The nanobody covered a mostly helical surface of a bacterial polymerase nucleotidyl transferase domain-containing protein, where exposed aromatic side chains lay among lysines and acidic residues. All structures and binding effects described here were computed, and however plausible, none was measured.

Target sequence: MRKKVMNIKEFKKIAIPACEKFKVKRLDVFGSLARGETNSKSDVDLLVEFNDPPHELSKRFFGLLHYLEDSLETRIDLLTSSNLKNPYFREKALRERQTVYER

Starting nanobody: EVQLVESGGGVVQPGGSLRLSCAASGFTISEYFMYWYRQAAGIERELIAAISKNGRTSYVDSVKGRFTISRDNSENTMYLQMNSLRAEDTGLYYCATDKDPLADEDDVYWGQGTLVTVSS

In silico complex, binder last:
């Protein structure tokens, strides 16, 4: 069983079913996974959008986060676009992002 | 049969602390995602803290830094340590669990709740 972050193709196999269940509108990777530069210590950086106005957004956010962390056995930084506060970091993340799921 | 029993609620002054317990029976809590919700009068129940099967924790912004979710697998019990309590924390606190957060809502089990009142 893998204990590290895998490539985007392998990540999608786990992430897409989770996105369908948690009613995700869009999920992107950025950072080292998006650049193909992952190693055993890399966090997985994700940007998520949910449809409005579904109820239970906190459960959907935490559910997605914890499911992915438990399945991949690694730390996940799961962010919304409104959570990106640093303008320089935000521009870099949006430039690097690769879409994993969109409905 | 799955049962969740909350305890530890009460009346406290602003700035005070309480520790809530959620005693579970009929299942092993480390095999489930566990949650704390709260419900203020006239408002829908809101999730405030979660702990995953592997012990990873998350909090909504309004409680982060003040509340701590934890569990004791040997006692099959989950806790919520609430510090620096505010009037807006007043409400009925529920623990909840599901085996698979990807499952439909019908698989969520709820306790009956314990009342926390923060009054000046």
């Amino acid at each position: 069983m893998r204990k590290k972050v895998m490539n985007i193709k392998e990540f999608k196999k786990i992430a897409i079913p989770a996105c369908e269940k948690f009613k995700v509108k869009r999920l992107d990777v950025f950072g080292s996974l998006a650049r193909g530069e992952t190693n055993s210590k890399s966090d997985v950086d994700l940007l998520v959008e949910f449809n409005d106005p579904p109820h239970e957004l906190s459960k959907r956010f935490f559910g997605l986060l914890h499911y992915l962390e438990d399945s991949l056995e690694t730390r996940i930084d799961l962010l919304t676009s409104s959570n990106l506060k640093n303008p320089y970091f935000r521009e870099k993340a949006l430039r690097e992002r690769q879409t994993v799921y969109e409905r | 049969e799955v049962q969740l029993v909350e305890s530890g609620g009460g009346v406290v002054q602003p700035g005070g602390s309480l520790r809530l317990s959620c005693a579970a029976s009929g299942f092993t809590i480390s095999e489930y995602f566990m949650y704390w919700y709260r419900q203020a009068a006239g408002i829908e129940r809101e999730l405030i803290a979660a702990i995953s099967k592997n012990g990873r924790t998350s909090y909504v912004d309004s409680v982060k830094g003040r509340f701590t979710i934890s569990r004791d697998n040997s006692e099959n019990t989950m806790y919520l340590q609430m510090n620096s309590l505010r009037a807006e924390d007043t409400g009925l606190y529920y623990c909840a669990t599901d085996k698979d957060p990807l499952a439909d809502e019908d698989d969520v089990y709820w306790g009956q709740g314990t009342l926390v009142t923060v009054s000046s």

Residues were numbered sequentially along each chain, without an antibody numbering scheme. At the start, CDR1 met target K59, H66 and Y67, CDR2 lay over target F62, H66, E69 and D70, and CDR3 reached target A18, K21 and F22. Framework residues L47 and V60 rested against target F62. Each step was compared with the working design, the best found up to that point.

Step 1 combined K53D in CDR2 with L102Y in CDR3. K53 had only grazed target D70, whereas L102 had nestled among target A18, K21, F22 and Y67. Predicted binding was reduced. The variant had no reliable modelled placement. Tyrosine may have crowded the leucine site, or aspartate may have repelled target D70, but the effects could not be separated.

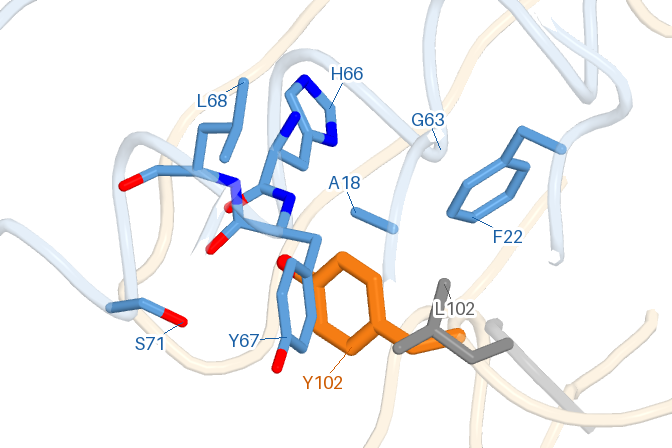
L102Y is shown near target A18, F22 and Y67, with the old side chain gray, the new one orange and target residues blue. These views use one predicted model apiece and draw its polar contacts as dashes; a bond that most other predictions lack is treated as absent in the text.

Step 2 made two CDR3 swaps, A103G and E105P. A103 had lacked a consistent partner, and E105 had sat near the similarly charged target E56. The pair was predicted to be advantageous and entered the working design. G103 formed a backbone hydrogen bond with target K21, while P105 lay against target K21 and F22 and made a backbone hydrogen bond with target K59. Framework Y37 also gained a hydrogen bond to target E56. Charge relief and a reshaped loop may both have contributed.

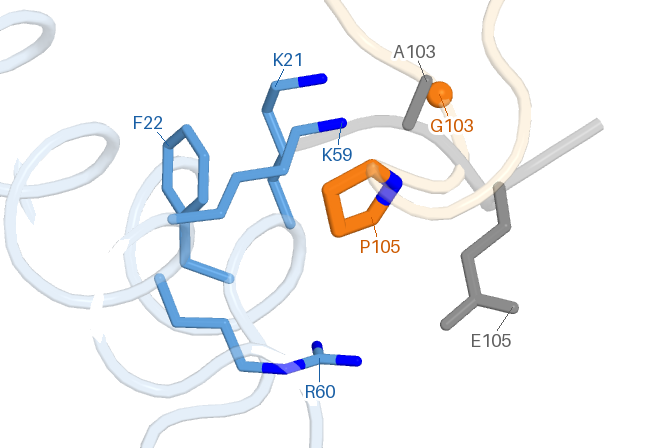
A103G and E105P are shown with target K21, F22 and K59.

Step 3 introduced Y35E in CDR1, where the tyrosine had leaned on target K59. Predicted affinity decreased. E35 formed a salt bridge with that lysine, but binder Y37 lost its hold on target E56, and binder R56 lost its bridge to target D70. In this background, the new ion pair apparently did not repay the accompanying changes.

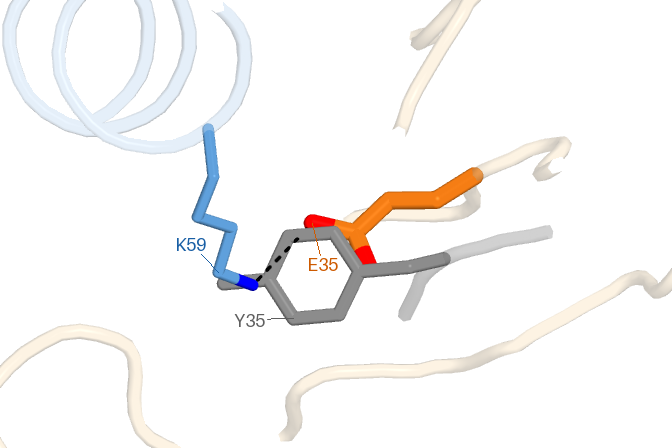
Y35E is shown beside target K59.

Step 4 tested P101E in CDR3, at a proline whose backbone had been hydrogen-bonded to target K21. The swap was predicted to be damaging. No dependable complex emerged, so contacts could not explain why a glutamate fared poorly so near a lysine.

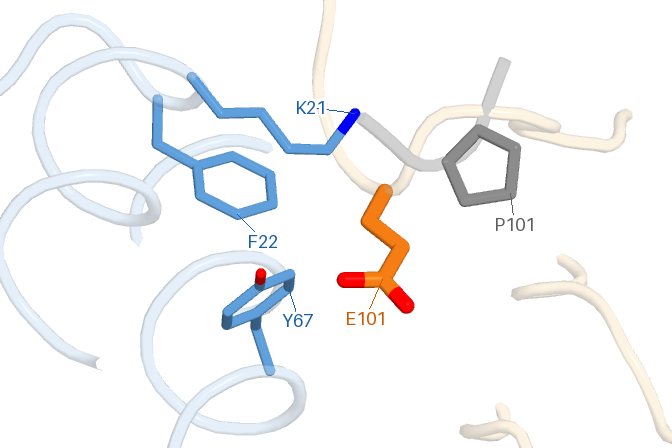
P101E is shown with target K21, F22 and Y67.

Step 5 placed S52M in CDR2. The serine had sat against target H66 and hydrogen-bonded to target D70. Predicted binding was greatly reduced, and the nanobody's position became uncertain. Methionine lacks the hydroxyl and probably needed more room than the site offered.

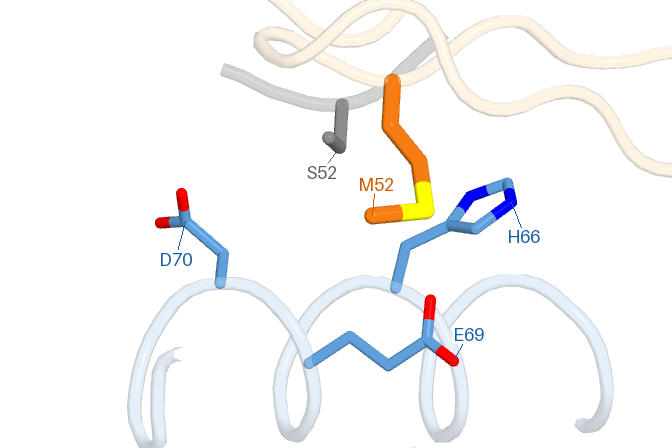
S52M is shown with target H66, E69 and D70.

Step 6 paired R56K in CDR2 with L102V. R56 had lain along target E69 and formed a salt bridge with target D70, while L102 at this stage only brushed target K21 and Y67. Predicted affinity decreased sharply, with no trustworthy binding geometry. Both swaps shortened a side chain and may have cost reach, though neither could be blamed individually.

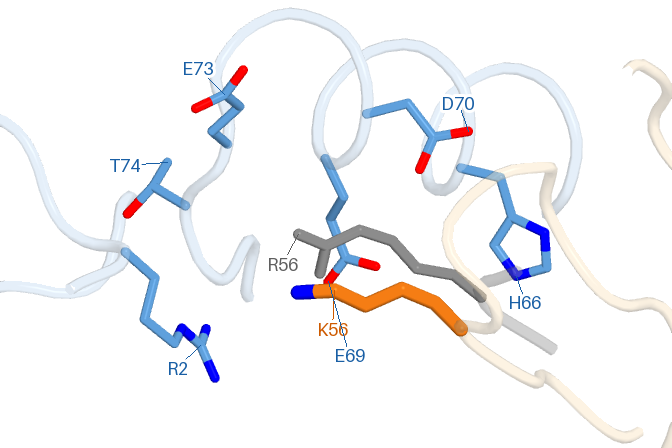
R56K is shown near target H66, E69 and D70.

Step 7 tried S52R, again replacing the serine that touched target H66 and D70. This was predicted to be severely damaging, and the variant could not be placed with confidence. Although arginine complemented the nearby acids in charge, it fared like methionine, suggesting that the position needed a small side chain.

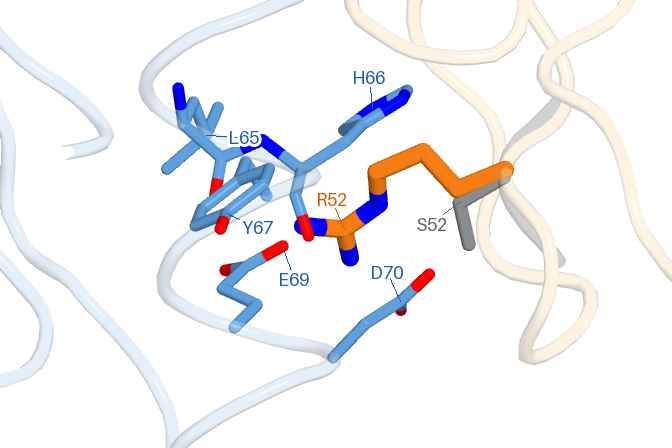
S52R is shown among target H66, E69 and D70.

Step 8 made V108Q in CDR3, where the valine had made only glancing contact with target K59. Predicted binding was reduced. No clear bound arrangement was obtained, and so marginal a contact did not account for the loss.

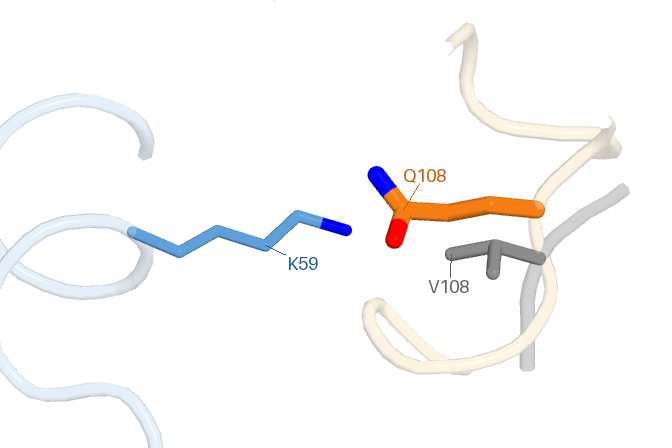
V108Q is shown near target K59.

Step 9 introduced F33E in CDR1, removing a ring that had rested on target H66 and Y67. Predicted affinity increased, and the swap was kept. E33 remained against target H66 and added a hydrogen bond to it. A polar partner for the histidine seemed to be worth more than the aromatic contact.

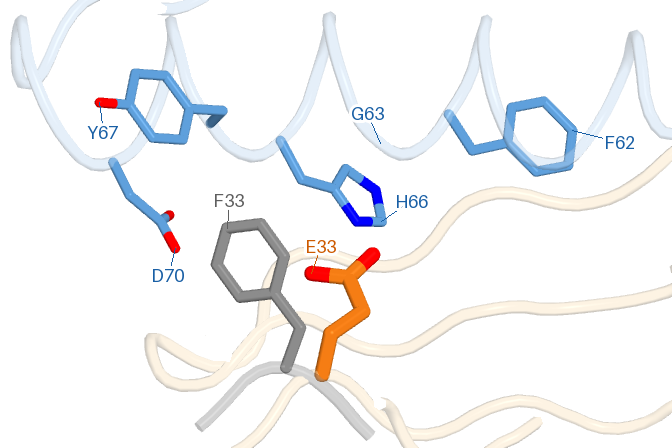
F33E is shown with target H66, Y67 and D70.

Step 10 applied Y35E to the updated working design, in which the tyrosine still lay against target K59. Predicted binding was improved, and E35 was carried forward. As in step 3, it formed a salt bridge with target K59, and binder Y37 lost its hydrogen bond to target E56. This time binder L47 also gained a backbone hydrogen bond to target S58. The two backgrounds differed only by F33E, so the value of E35 appeared to depend on that neighbour.

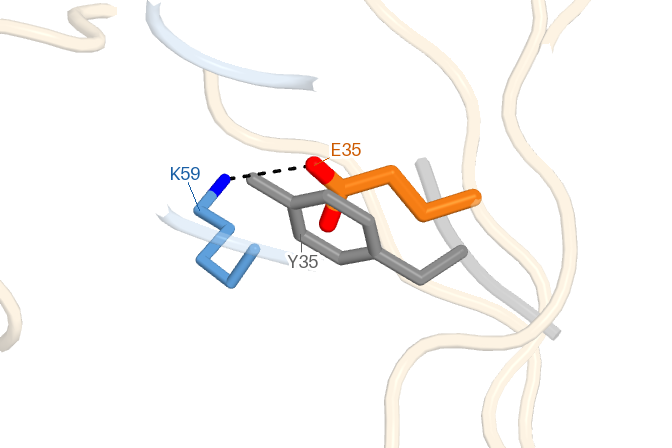
Y35E is shown next to target K59.

Step 11 reversed that charge with E35K, at the glutamate paired with target K59. Predicted affinity decreased steeply. K35 scarcely reached the target lysine, and binder L47 lost its contacts with target S58. The likely cause was the exchange of an attraction for a repulsion.

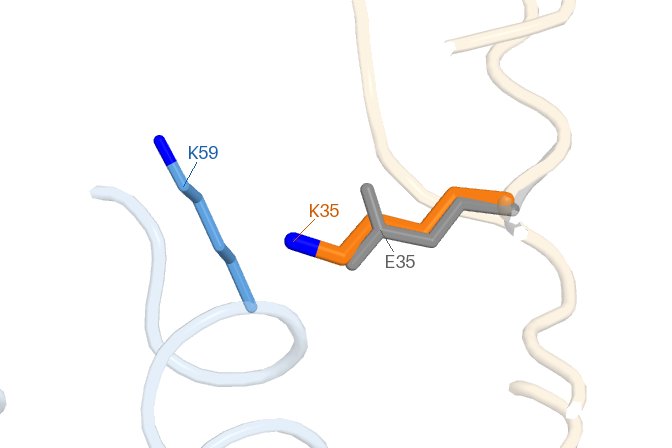
E35K is shown with target K59.

Step 12 tested Y59N in CDR2, where the tyrosine had skimmed target F62. The swap was predicted to be tolerated, with binding essentially unchanged, and the working design retained Y59. The asparagine made similarly faint contact, consistent with a peripheral position.

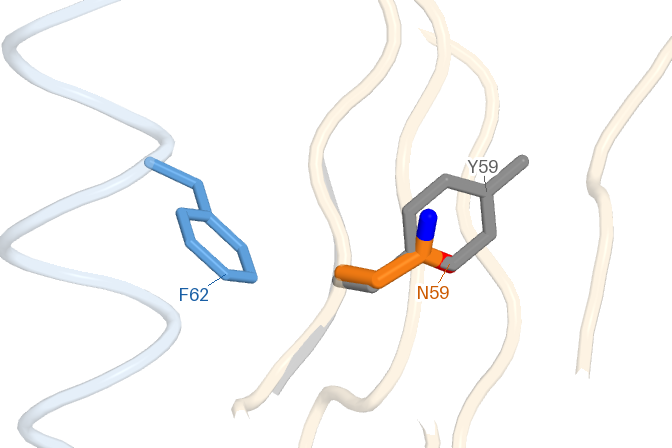
Y59N is shown beside target F62.

Step 13 made L102D, at a leucine then in contact with target A18, K21 and Y67. Predicted binding was strongly reduced, and no convincing placement was found. A short, charged side chain was probably a poor match for this largely nonpolar patch, despite the lysine.

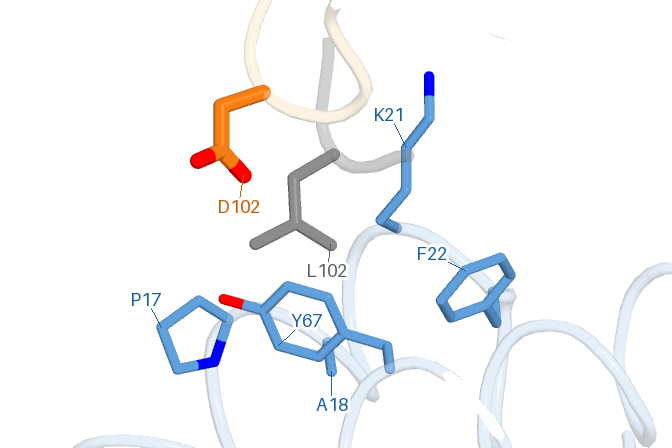
L102D is shown with target A18, K21, F22 and Y67.

Step 14 examined R56K alone. The arginine had stretched across target L65, H66 and E69, forming a salt bridge with that glutamate while lying near the positive target R75. The swap was predicted to be damaging. K56 kept only light contact with target H66 and E69, implying that charge alone could not replace the reach and broad guanidinium group of arginine.

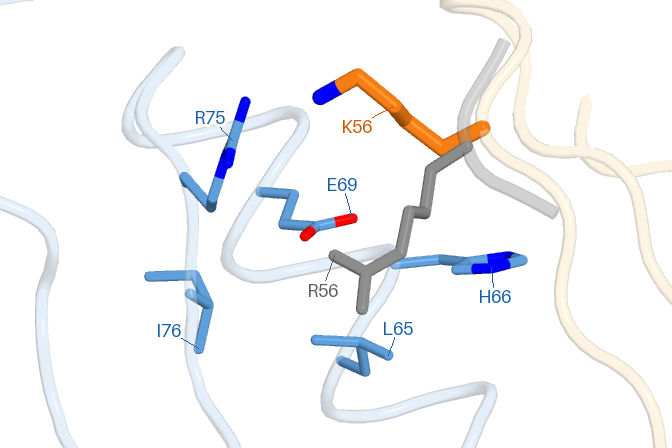
R56K is shown with target L65, H66, E69 and R75.

Step 15 combined Y32R in CDR1 with P101A. Y32 had made no persistent target contact, and P101 had rested on target Y67. Predicted affinity increased, and both swaps joined the working design. R32 likewise found no steady partner, whereas A101 formed a backbone hydrogen bond with target K21. Binder Y37 gained a hydrogen bond to target K59, and binder K53 and N54 gained backbone hydrogen bonds to target D70. Removing the proline may have let CDR3 settle differently, but an indirect effect of R32 was also possible.

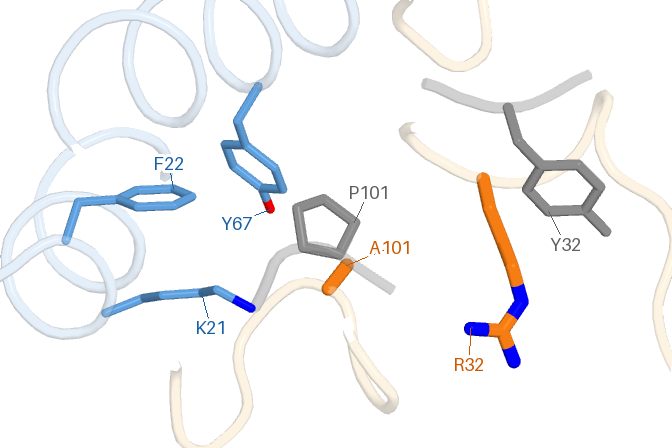
Y32R and P101A are shown with target K21, F22 and Y67.

Step 16 tried L102W, where the leucine now touched target P17 and Y67. Predicted binding was reduced. Of those two, W102 kept only target Y67. Binder D100 lost its backbone hydrogen bond to target K21, although binder G103 and P105 regained theirs to target K21 and K59, respectively. The large ring probably fitted the patch less well than leucine.

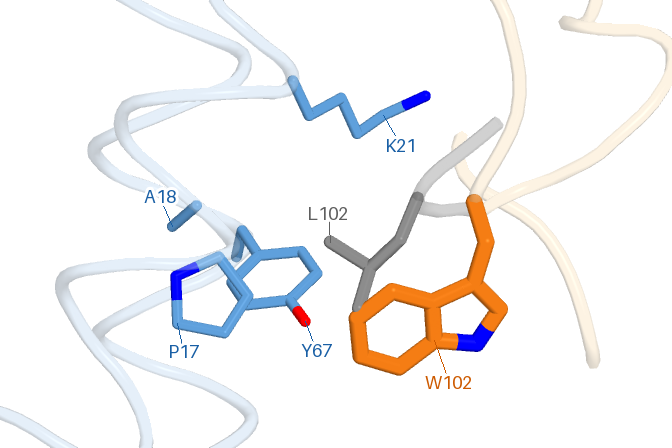
L102W is shown with target P17, K21 and Y67.

The best design overall came from step 15. It carried Y32R, F33E, Y35E, P101A, A103G and E105P, its interface was modelled with confidence, and its predicted binding was greatly improved over the start.

Final nanobody: EVQLVESGGGVVQPGGSLRLSCAASGFTISEREMEWYRQAAGIERELIAAISKNGRTSYVDSVKGRFTISRDNSENTMYLQMNSLRAEDTGLYYCATDKDALGDPDDVYWGQGTLVTVSS

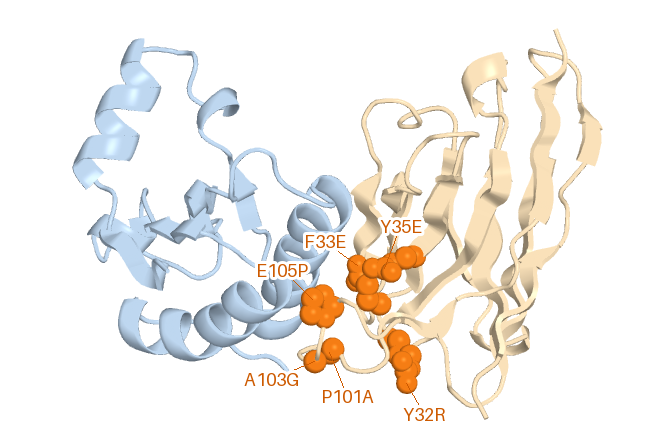
The final complex is shown with the target pale blue, the binder pale orange and the side chains that differ from the start as orange spheres.

Taken together, the predictions favored glutamate at binder position 33 to hydrogen-bond with target H66 and, with that in place, glutamate at 35 to pair with target K59. In CDR2 they favored a small serine at 52 against target H66 and D70, and arginine at 56 along target E69. In CDR3 they preferred a medium-sized hydrophobic leucine at 102 beside target Y67, along with G103 and P105, and A101 together with CDR1 R32, each supported only as a pair. Binder L47, S58 and V60 covered target F62, and binder D98 formed salt bridges with target K21 and K59, though these positions were never varied. The predictions argued against lysine at binder positions 35 or 56, long side chains at 52, acids at 101 or 102, a bulky ring at 102 and glutamine at 108.